# Substitutions in a nanobody directed at FliT

The target was the flagellar biosynthesis protein FliT from Oxalobacteraceae.

Target sequence: MTPQLELMECYEQIAPLTGRMLERARAGDWDALVILGQQFRSFVERLKGIELPAPLEPSQLMRKHNLLSRILADDAEIRDIVAPELAQLSSLLGNMHRQQHLNHAYGQ

Starting nanobody, numbered sequentially along the chain: EVQLVESGGGVVQPGGSLRLSCVASRIIVSSNRMAWYRQTPGNQRDWLATILPDGRTNYADSVKGRFTVSRDNAKNTVYLQMNSLRPEDTALYYCRDISKDYWGQGTLVTVSS

Backbone model:
Amino acid sequence: MTPQLELMECYEQIAPLTGRMLERARAGDWDALVILGQQFRSFVERLKGIELPAPLEPSQLMRKHNLLSRILADDAEIRDIVAPELAQLSSLLGNMHRQQHLNHAYGQ
Amino acid sequence: EVQLVESGGGVVQPGGSLRLSCVASRIIVSSNRMAWYRQTPGNQRDWLATILPDGRTNYADSVKGRFTVSRDNAKNTVYLQMNSLRPEDTALYYCRDISKDYWGQGTLVTVSS
Repeated sequence: MTPQLELMECYEQIAPLTGRMLERARAGDWDALVILGQQFRSFVERLKGIELPAPLEPSQLMRKHNLLSRILADDAEIRDIVAPELAQLSSLLGNMHRQQHLNHAYGQ
Repeated sequence: EVQLVESGGGVVQPGGSLRLSCVASRIIVSSNRMAWYRQTPGNQRDWLATILPDGRTNYADSVKGRFTVSRDNAKNTVYLQMNSLRPEDTALYYCRDISKDYWGQGTLVTVSS
């Protein structure tokens, strides 16, 4: 598989995954959200390891932009939903880890 | 030992209304995250609505504005008020205690002329 196709496959998998994550967040199903978050992190780590030898084709760039827009919108809404529940949540995308709460906003 | 018993399903015409009930035993519905789901043949269960212990509610886009989740703590019961029903709302409806991951047996809703 070429690096360009491997990168696009990752985005094609991540976008529906963030949709399922958003549904779990809206439902209040934190345990299922954590499980999906682990899968999300795995794809992001795979993406970070891909180096492109040449630019994406114009159609791939357009598709990537559309997928990324969906991913970022889902991520923003997930964060808004889970922020009030921070004291009871385990880390979800690496951004809500318990140690991050020690930035003095959540401490005693 | 936990039991969730749904009731109130039936046959209703399009545009009609139904109120589903979920009576719980051996849990306290006001202490747990309680939700409604539905399932059509050949598909996974779809989340519809949640009521949190503090009373906040959330809804799937497909039912927002038409369905309302509520509870009666004295009766240990969760409700789903379904208005403006459509044929695509035909499904088996489940109550779930998300906090304990228990499901009811379901109640059938058929929306048909």

All structures and outcomes reported here came from computational prediction, and none was measured in the laboratory.

## Thr50Phe

On this prediction, Thr50Phe would make binding much weaker. Thr50, in the binder's CDR2, had rested against target Ala27 and hydrogen-bonded to its backbone. The mutant could not be placed reliably on the target, perhaps because phenylalanine lacks a hydroxyl and needs far more room. The starting design was retained.

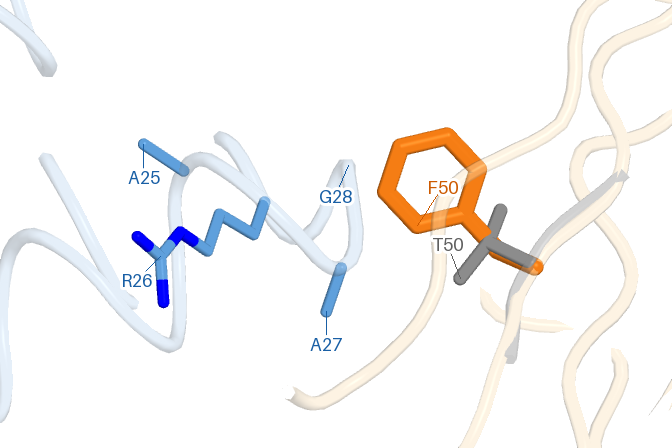
Thr50Phe overlaid on the earlier pose, with the old side chain in gray, the new one in orange and target Ala25 to Gly28 in blue. Here and below, any dashes link polar atoms that lie close in one sampled model; the text counts only contacts that most of the models share.

## Leu52Tyr/Asn58Tyr

There was reason to expect that Leu52Tyr/Asn58Tyr, both in CDR2, would strengthen binding. Leu52 had made no consistent contact, whereas Tyr52 lay against target Gly28, Ile81 and Glu85 and hydrogen-bonded to Trp30 and the Ala25 backbone. Tyr58 gave up the asparagine's bond to the target's Arg26 backbone but covered both Arg26 and Ile81.

Binder Arg56 also gained a bond to the Ile81 backbone. The added contact apparently outweighed the loss of salt bridges from binder Asp61 and Arg96 and the approach of binder Asp54 to the like-charged Glu85, although neither tyrosine could be credited alone. Both were carried forward.

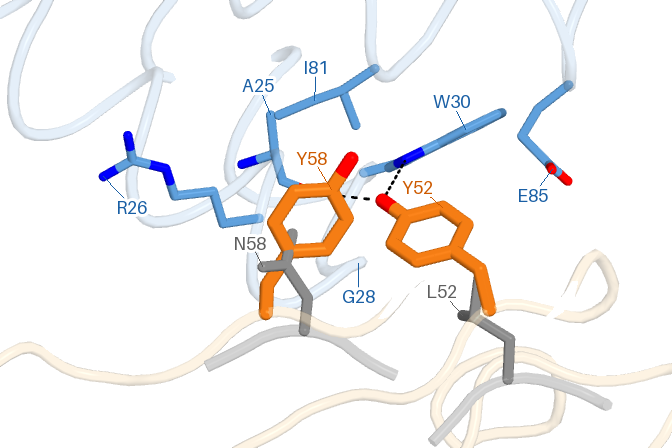
Leu52Tyr/Asn58Tyr with target Ala25, Arg26, Gly28, Trp30, Ile81 and Glu85.

## Pro53Thr

Predicted binding strength for the Pro53Thr mutant seemed higher than for the best design so far. The CDR2 proline had only grazed target Glu85. Threonine, which offers a backbone NH and a hydroxyl that proline lacks, settled against Glu85, bonded to it through both backbone and side chain, and also hydrogen-bonded to target Gln88.

Binder Arg33 came to rest against Glu85, while Asp54 moved clear of it. Binder Arg56 lost its salt bridge to that glutamate and gained contact with target Pro84. Better polar partners for Glu85 probably explained the gain, and Thr53 was kept.

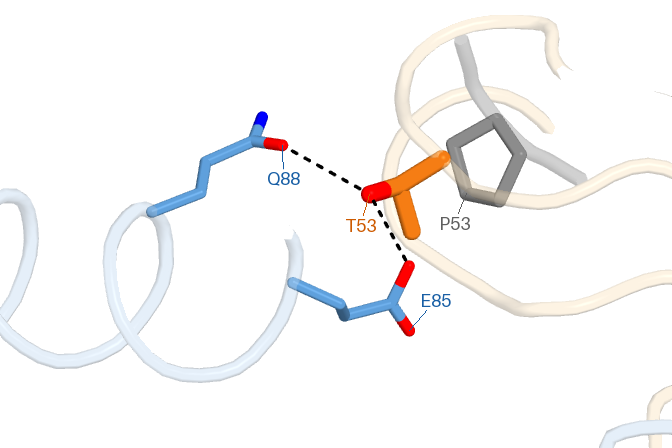
Pro53Thr with target Glu85 and Gln88.

## Tyr52Ile

The prediction for Tyr52Ile was much weaker binding, and no dependable pose emerged. Isoleucine preserved hydrophobicity, but it could not supply the tyrosine's hydrogen bonds to target Ala25 and Trp30 and presumably could not span the surface between Gly28 and Ile81. Tyr52 stayed.

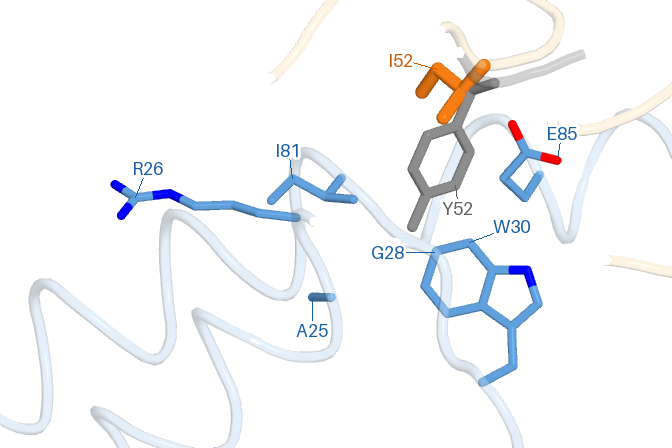
Tyr52Ile with target Ala25, Arg26, Gly28, Trp30, Ile81 and Glu85.

## Tyr52Lys/Arg56Phe

There was reason to expect that Tyr52Lys/Arg56Phe would weaken binding greatly. Lysine replaced the well-seated ring with a flexible, charged chain. Phenylalanine removed the CDR2 arginine that had lain along target Ile81 and Pro84 and bonded to the Ile81 backbone. With no reliable pose, the two effects could not be separated, and neither substitution was kept.

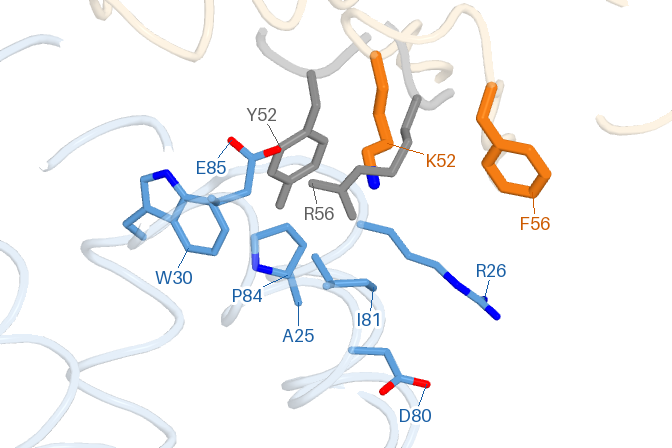
Tyr52Lys/Arg56Phe with target Ala25, Arg26, Trp30, Asp80, Ile81, Pro84 and Glu85.

## Arg33Gln/Arg56Ile

Modelled binding for Arg33Gln/Arg56Ile seemed far weaker than for the best design so far. Arg33, in the binder's CDR1, had bonded to the target's Gly28 backbone, leaned on Trp30 and formed a salt bridge with Glu85. The mutant's position was uncertain, possibly because two positive charges had been removed beside an acidic part of the target. It was set aside.

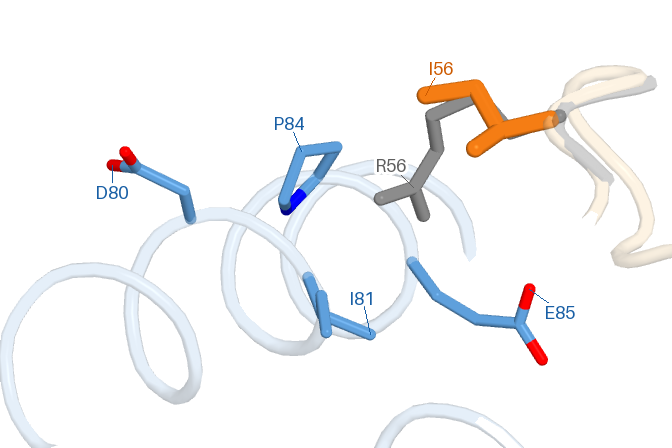
Arg56Ile overlaid on the earlier pose, with target Asp80, Ile81, Pro84 and Glu85.

## Tyr58Asn/Asp101Asn

On this prediction, Tyr58Asn/Asp101Asn would make binding much weaker. The restored Asn58 still touched target Arg26 but no longer reached Ile81, while CDR3 position 101 had no lasting contact in either form. Binder Arg33 lost its salt bridge to Glu85, Tyr52 lost its bond to Trp30, and Asp54 again approached Glu85. Removal of the ring at 58 was the likelier cause, though it was not isolated. The pair was discarded.

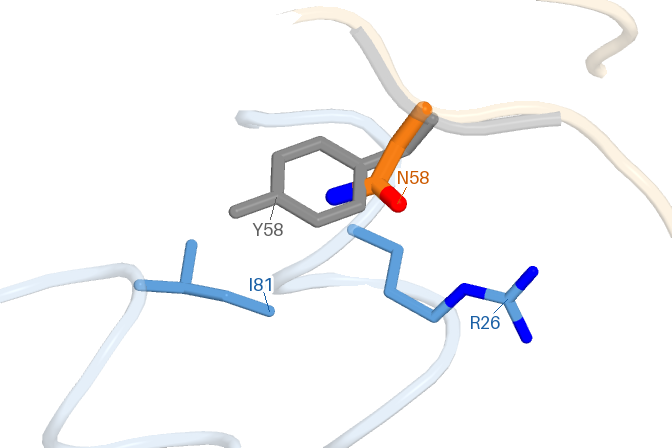
Tyr58Asn with target Arg26 and Ile81.

## Arg56Phe/Tyr58Phe

Arg56Phe/Tyr58Phe was expected to weaken binding sharply, and the complex could not be modelled with confidence. Phe58 retained the ring that had covered target Arg26 and Ile81, whereas Phe56 had no side-chain donor for the Ile81 backbone. The change at 56 was the more drastic, but a role for the Tyr58 hydroxyl could not be excluded. Neither was adopted.

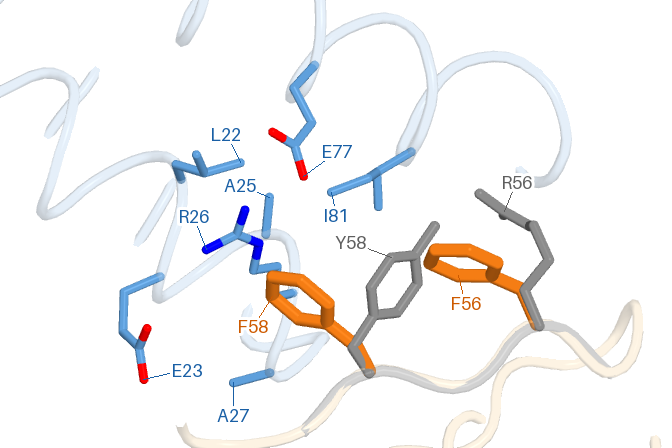
Arg56Phe/Tyr58Phe overlaid on the earlier pose, with target Leu22, Glu23, Ala25, Arg26, Ala27, Glu77 and Ile81.

## Arg33Thr/Arg56Val

Predicted binding strength for Arg33Thr/Arg56Val seemed far below that of the best design so far. No trustworthy pose was obtained. Both replacements were short, branched and uncharged, and probably could not reach the arginines' partners on the target, Gly28 and Glu85 for position 33 and the Ile81 backbone for position 56. Both arginines remained.

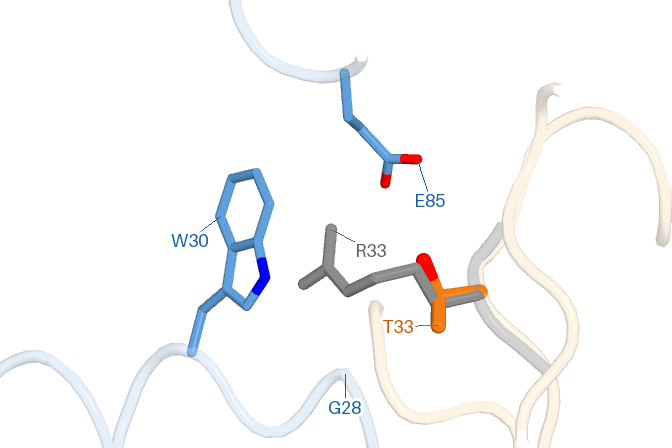
Arg33Thr overlaid on the earlier pose, with target Gly28, Trp30 and Glu85.

## Arg33Tyr/Thr50Leu

According to the prediction, Arg33Tyr/Thr50Leu would make binding much weaker, and the mutant found no convincing placement. Tyrosine could not form a salt bridge with target Glu85. Leucine, like phenylalanine earlier, put a larger, nonpolar side chain where Thr50 had bonded to the target's Ala27 backbone. Either could have contributed, and the pair was dropped.

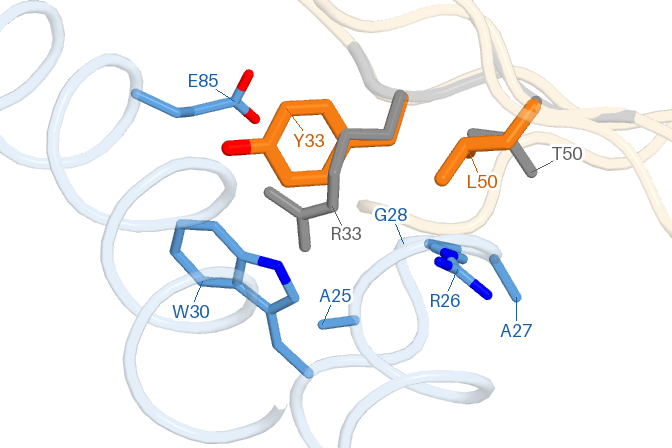
Arg33Tyr/Thr50Leu overlaid on the earlier pose, with target Ala25 to Gly28, Trp30 and Glu85.

## Tyr52Gln

There was reason to expect that Tyr52Gln would weaken binding greatly. Glutamine can form hydrogen bonds but offers no broad, flat face to target Gly28, Trp30 and Ile81, and the pose was unresolved. Taken with the isoleucine mutant, this suggested that neither polarity nor hydrophobicity sufficed alone. Tyrosine was retained.

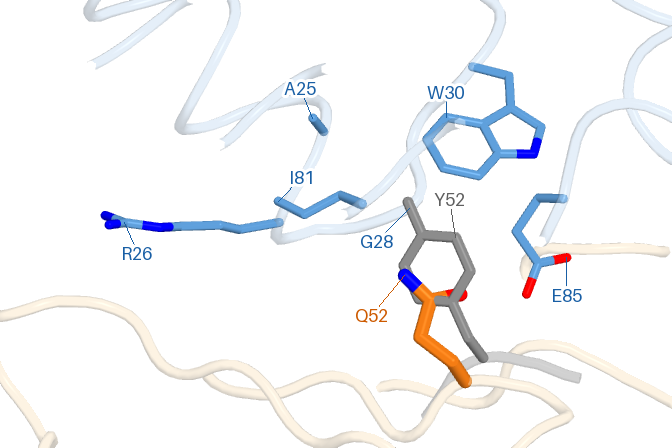
Tyr52Gln with target Ala25, Arg26, Gly28, Trp30, Ile81 and Glu85.

## Arg33Tyr

Computed binding for the Arg33Tyr mutant seemed weaker than for the best design so far. Tyr33 lay against target Trp30 and hydrogen-bonded to it and to Glu85, but the salt bridge and the Gly28 backbone bond were gone. Binder Thr53 lost its side-chain bond to Glu85, Tyr52 lost its bond to Trp30, and Asp54 drew near Glu85. The penalty was smaller than for Arg33Tyr/Thr50Leu, implying that Leu50 had added a cost of its own. Arg33 stayed.

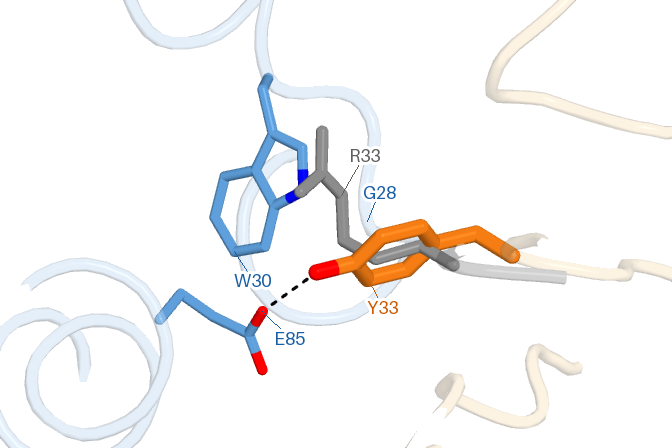
Arg33Tyr with target Gly28, Trp30 and Glu85.

## Arg33Gln

On this prediction, Arg33Gln would make binding much weaker. Like tyrosine, glutamine hydrogen-bonded to target Trp30 and Glu85 while losing the salt bridge and the Gly28 bond, and it similarly disturbed binder Tyr52 and Thr53. Neutral hydrogen bonds thus seemed a poor replacement for the arginine, although the contacts did not clearly explain why glutamine fared worse than tyrosine. This substitution, which was not kept, could by itself have accounted for the Arg33Gln/Arg56Ile result.

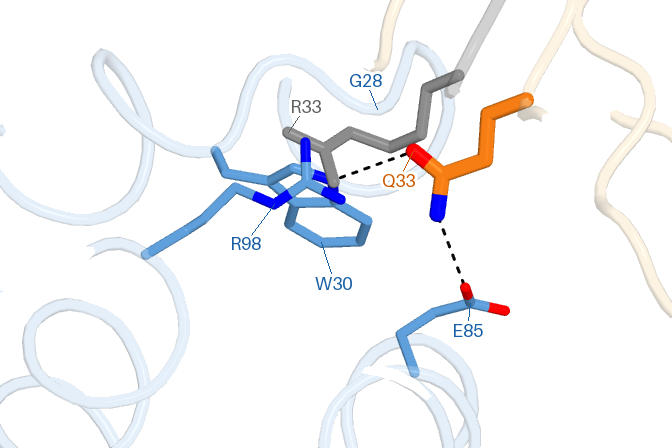
Arg33Gln with target Gly28, Trp30, Glu85 and Arg98.

## Asp54Ser

There was reason to expect that Asp54Ser would weaken binding. Both side chains at this CDR2 position only skimmed the target near Gln88. However, binder Arg56 lost its hold on target Ile81, including the backbone bond, and Arg33 no longer rested against Glu85. The effect therefore appeared indirect, perhaps acting through the shape of the loop. Asp54 was retained.

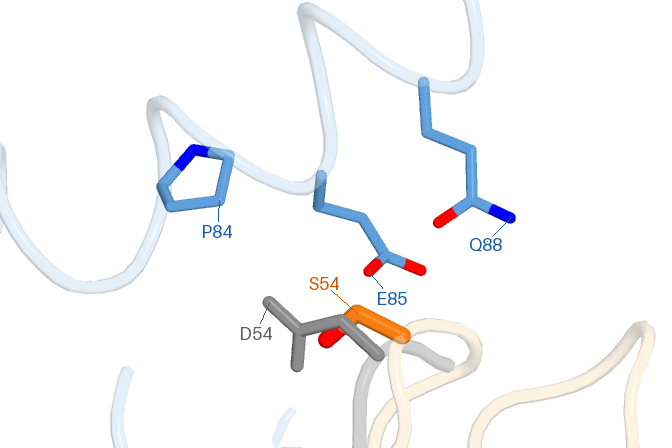
Asp54Ser with target Pro84, Glu85 and Gln88.

## Asp101Gly

Predicted binding strength for the Asp101Gly mutant seemed higher than for the best design so far. Neither residue at this CDR3 position made a persistent contact with the target, so the contacts did not explain the gain. Greater loop flexibility or the removal of a negative charge may have helped. Gly101 was carried forward.

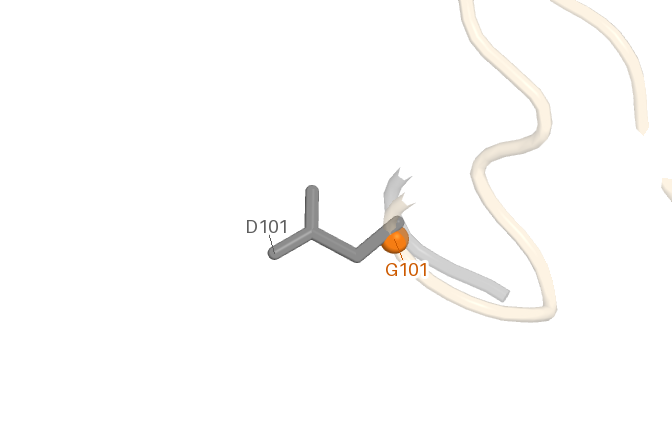
Asp101Gly, with no target residue close enough to be drawn.

## Asp54Asn

On this prediction, Asp54Asn would leave binding about the same. Asparagine brushed target Pro84, Glu85 and Gln88 as aspartate had, and only the contact between binder Arg56 and Pro84 was lost. Alongside the serine mutant, this suggested that shape mattered more than charge at position 54. The best design so far kept its aspartate.

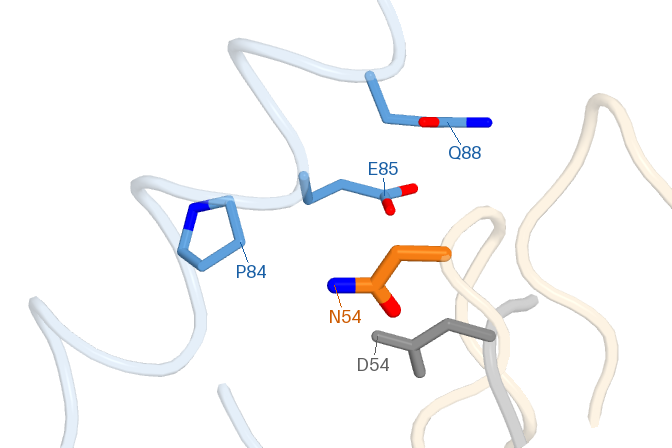
Asp54Asn with target Pro84, Glu85 and Gln88.

## Tyr52His

There was reason to expect that Tyr52His would weaken binding. Histidine hydrogen-bonded to the target's Arg26 backbone but reproduced none of the tyrosine's contacts, and binder Arg33 lost its salt bridge to Glu85. The penalty was milder than with isoleucine or glutamine, consistent with a smaller aromatic ring partly filling the role. Tyr52 was retained.

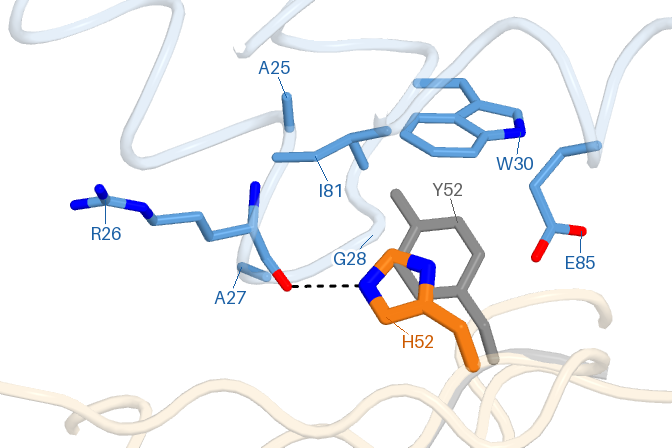
Tyr52His with target Ala25 to Gly28, Trp30, Ile81 and Glu85.

## The final design

The best design overall carried Leu52Tyr/Pro53Thr/Asn58Tyr/Asp101Gly. It was predicted to bind far better than the starting nanobody, with moderate confidence in the modelled interface.

Final sequence: EVQLVESGGGVVQPGGSLRLSCVASRIIVSSNRMAWYRQTPGNQRDWLATIYTDGRTYYADSVKGRFTVSRDNAKNTVYLQMNSLRPEDTALYYCRDISKGYWGQGTLVTVSS

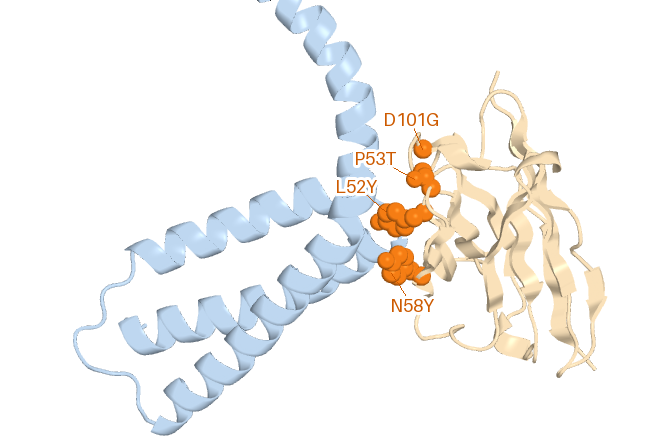
The final complex, with the target in pale blue, the binder in pale orange and the side chains that differ from the start as orange spheres.

## What FliT wants from a binder

The predictions favored a binder that joins two parts of the target: Ala25 to Trp30, where a helix end and loop expose backbone groups, and the helical surface from Ile81 to Gln88. Tyrosine at binder position 52 spanned both, probably because it combines a broad ring with a hydroxyl. Arginine at 33 did so too, pairing a bond to the Gly28 backbone with a salt bridge to Glu85.

Around these, the models favored threonine at 53 as a hydrogen-bond donor to Glu85 and Gln88, and a small polar residue, threonine, at 50 against Ala27. Tyr58 covered Arg26 and Ile81, and Arg56 reached the Ile81 backbone, although neither position was varied alone. Binder Trp47 and Ile98 added nonpolar contact along target Arg26 to Asp29. Away from the main contacts, aspartate or asparagine suited position 54, and glycine was preferred to aspartate at 101.

The predictions argued against bulky nonpolar residues at 50, neutral replacements at 33, smaller or nonaromatic side chains at 52, and serine at 54. Every mutant with a hydrophobic residue at 56 also fared poorly, though each carried a second substitution.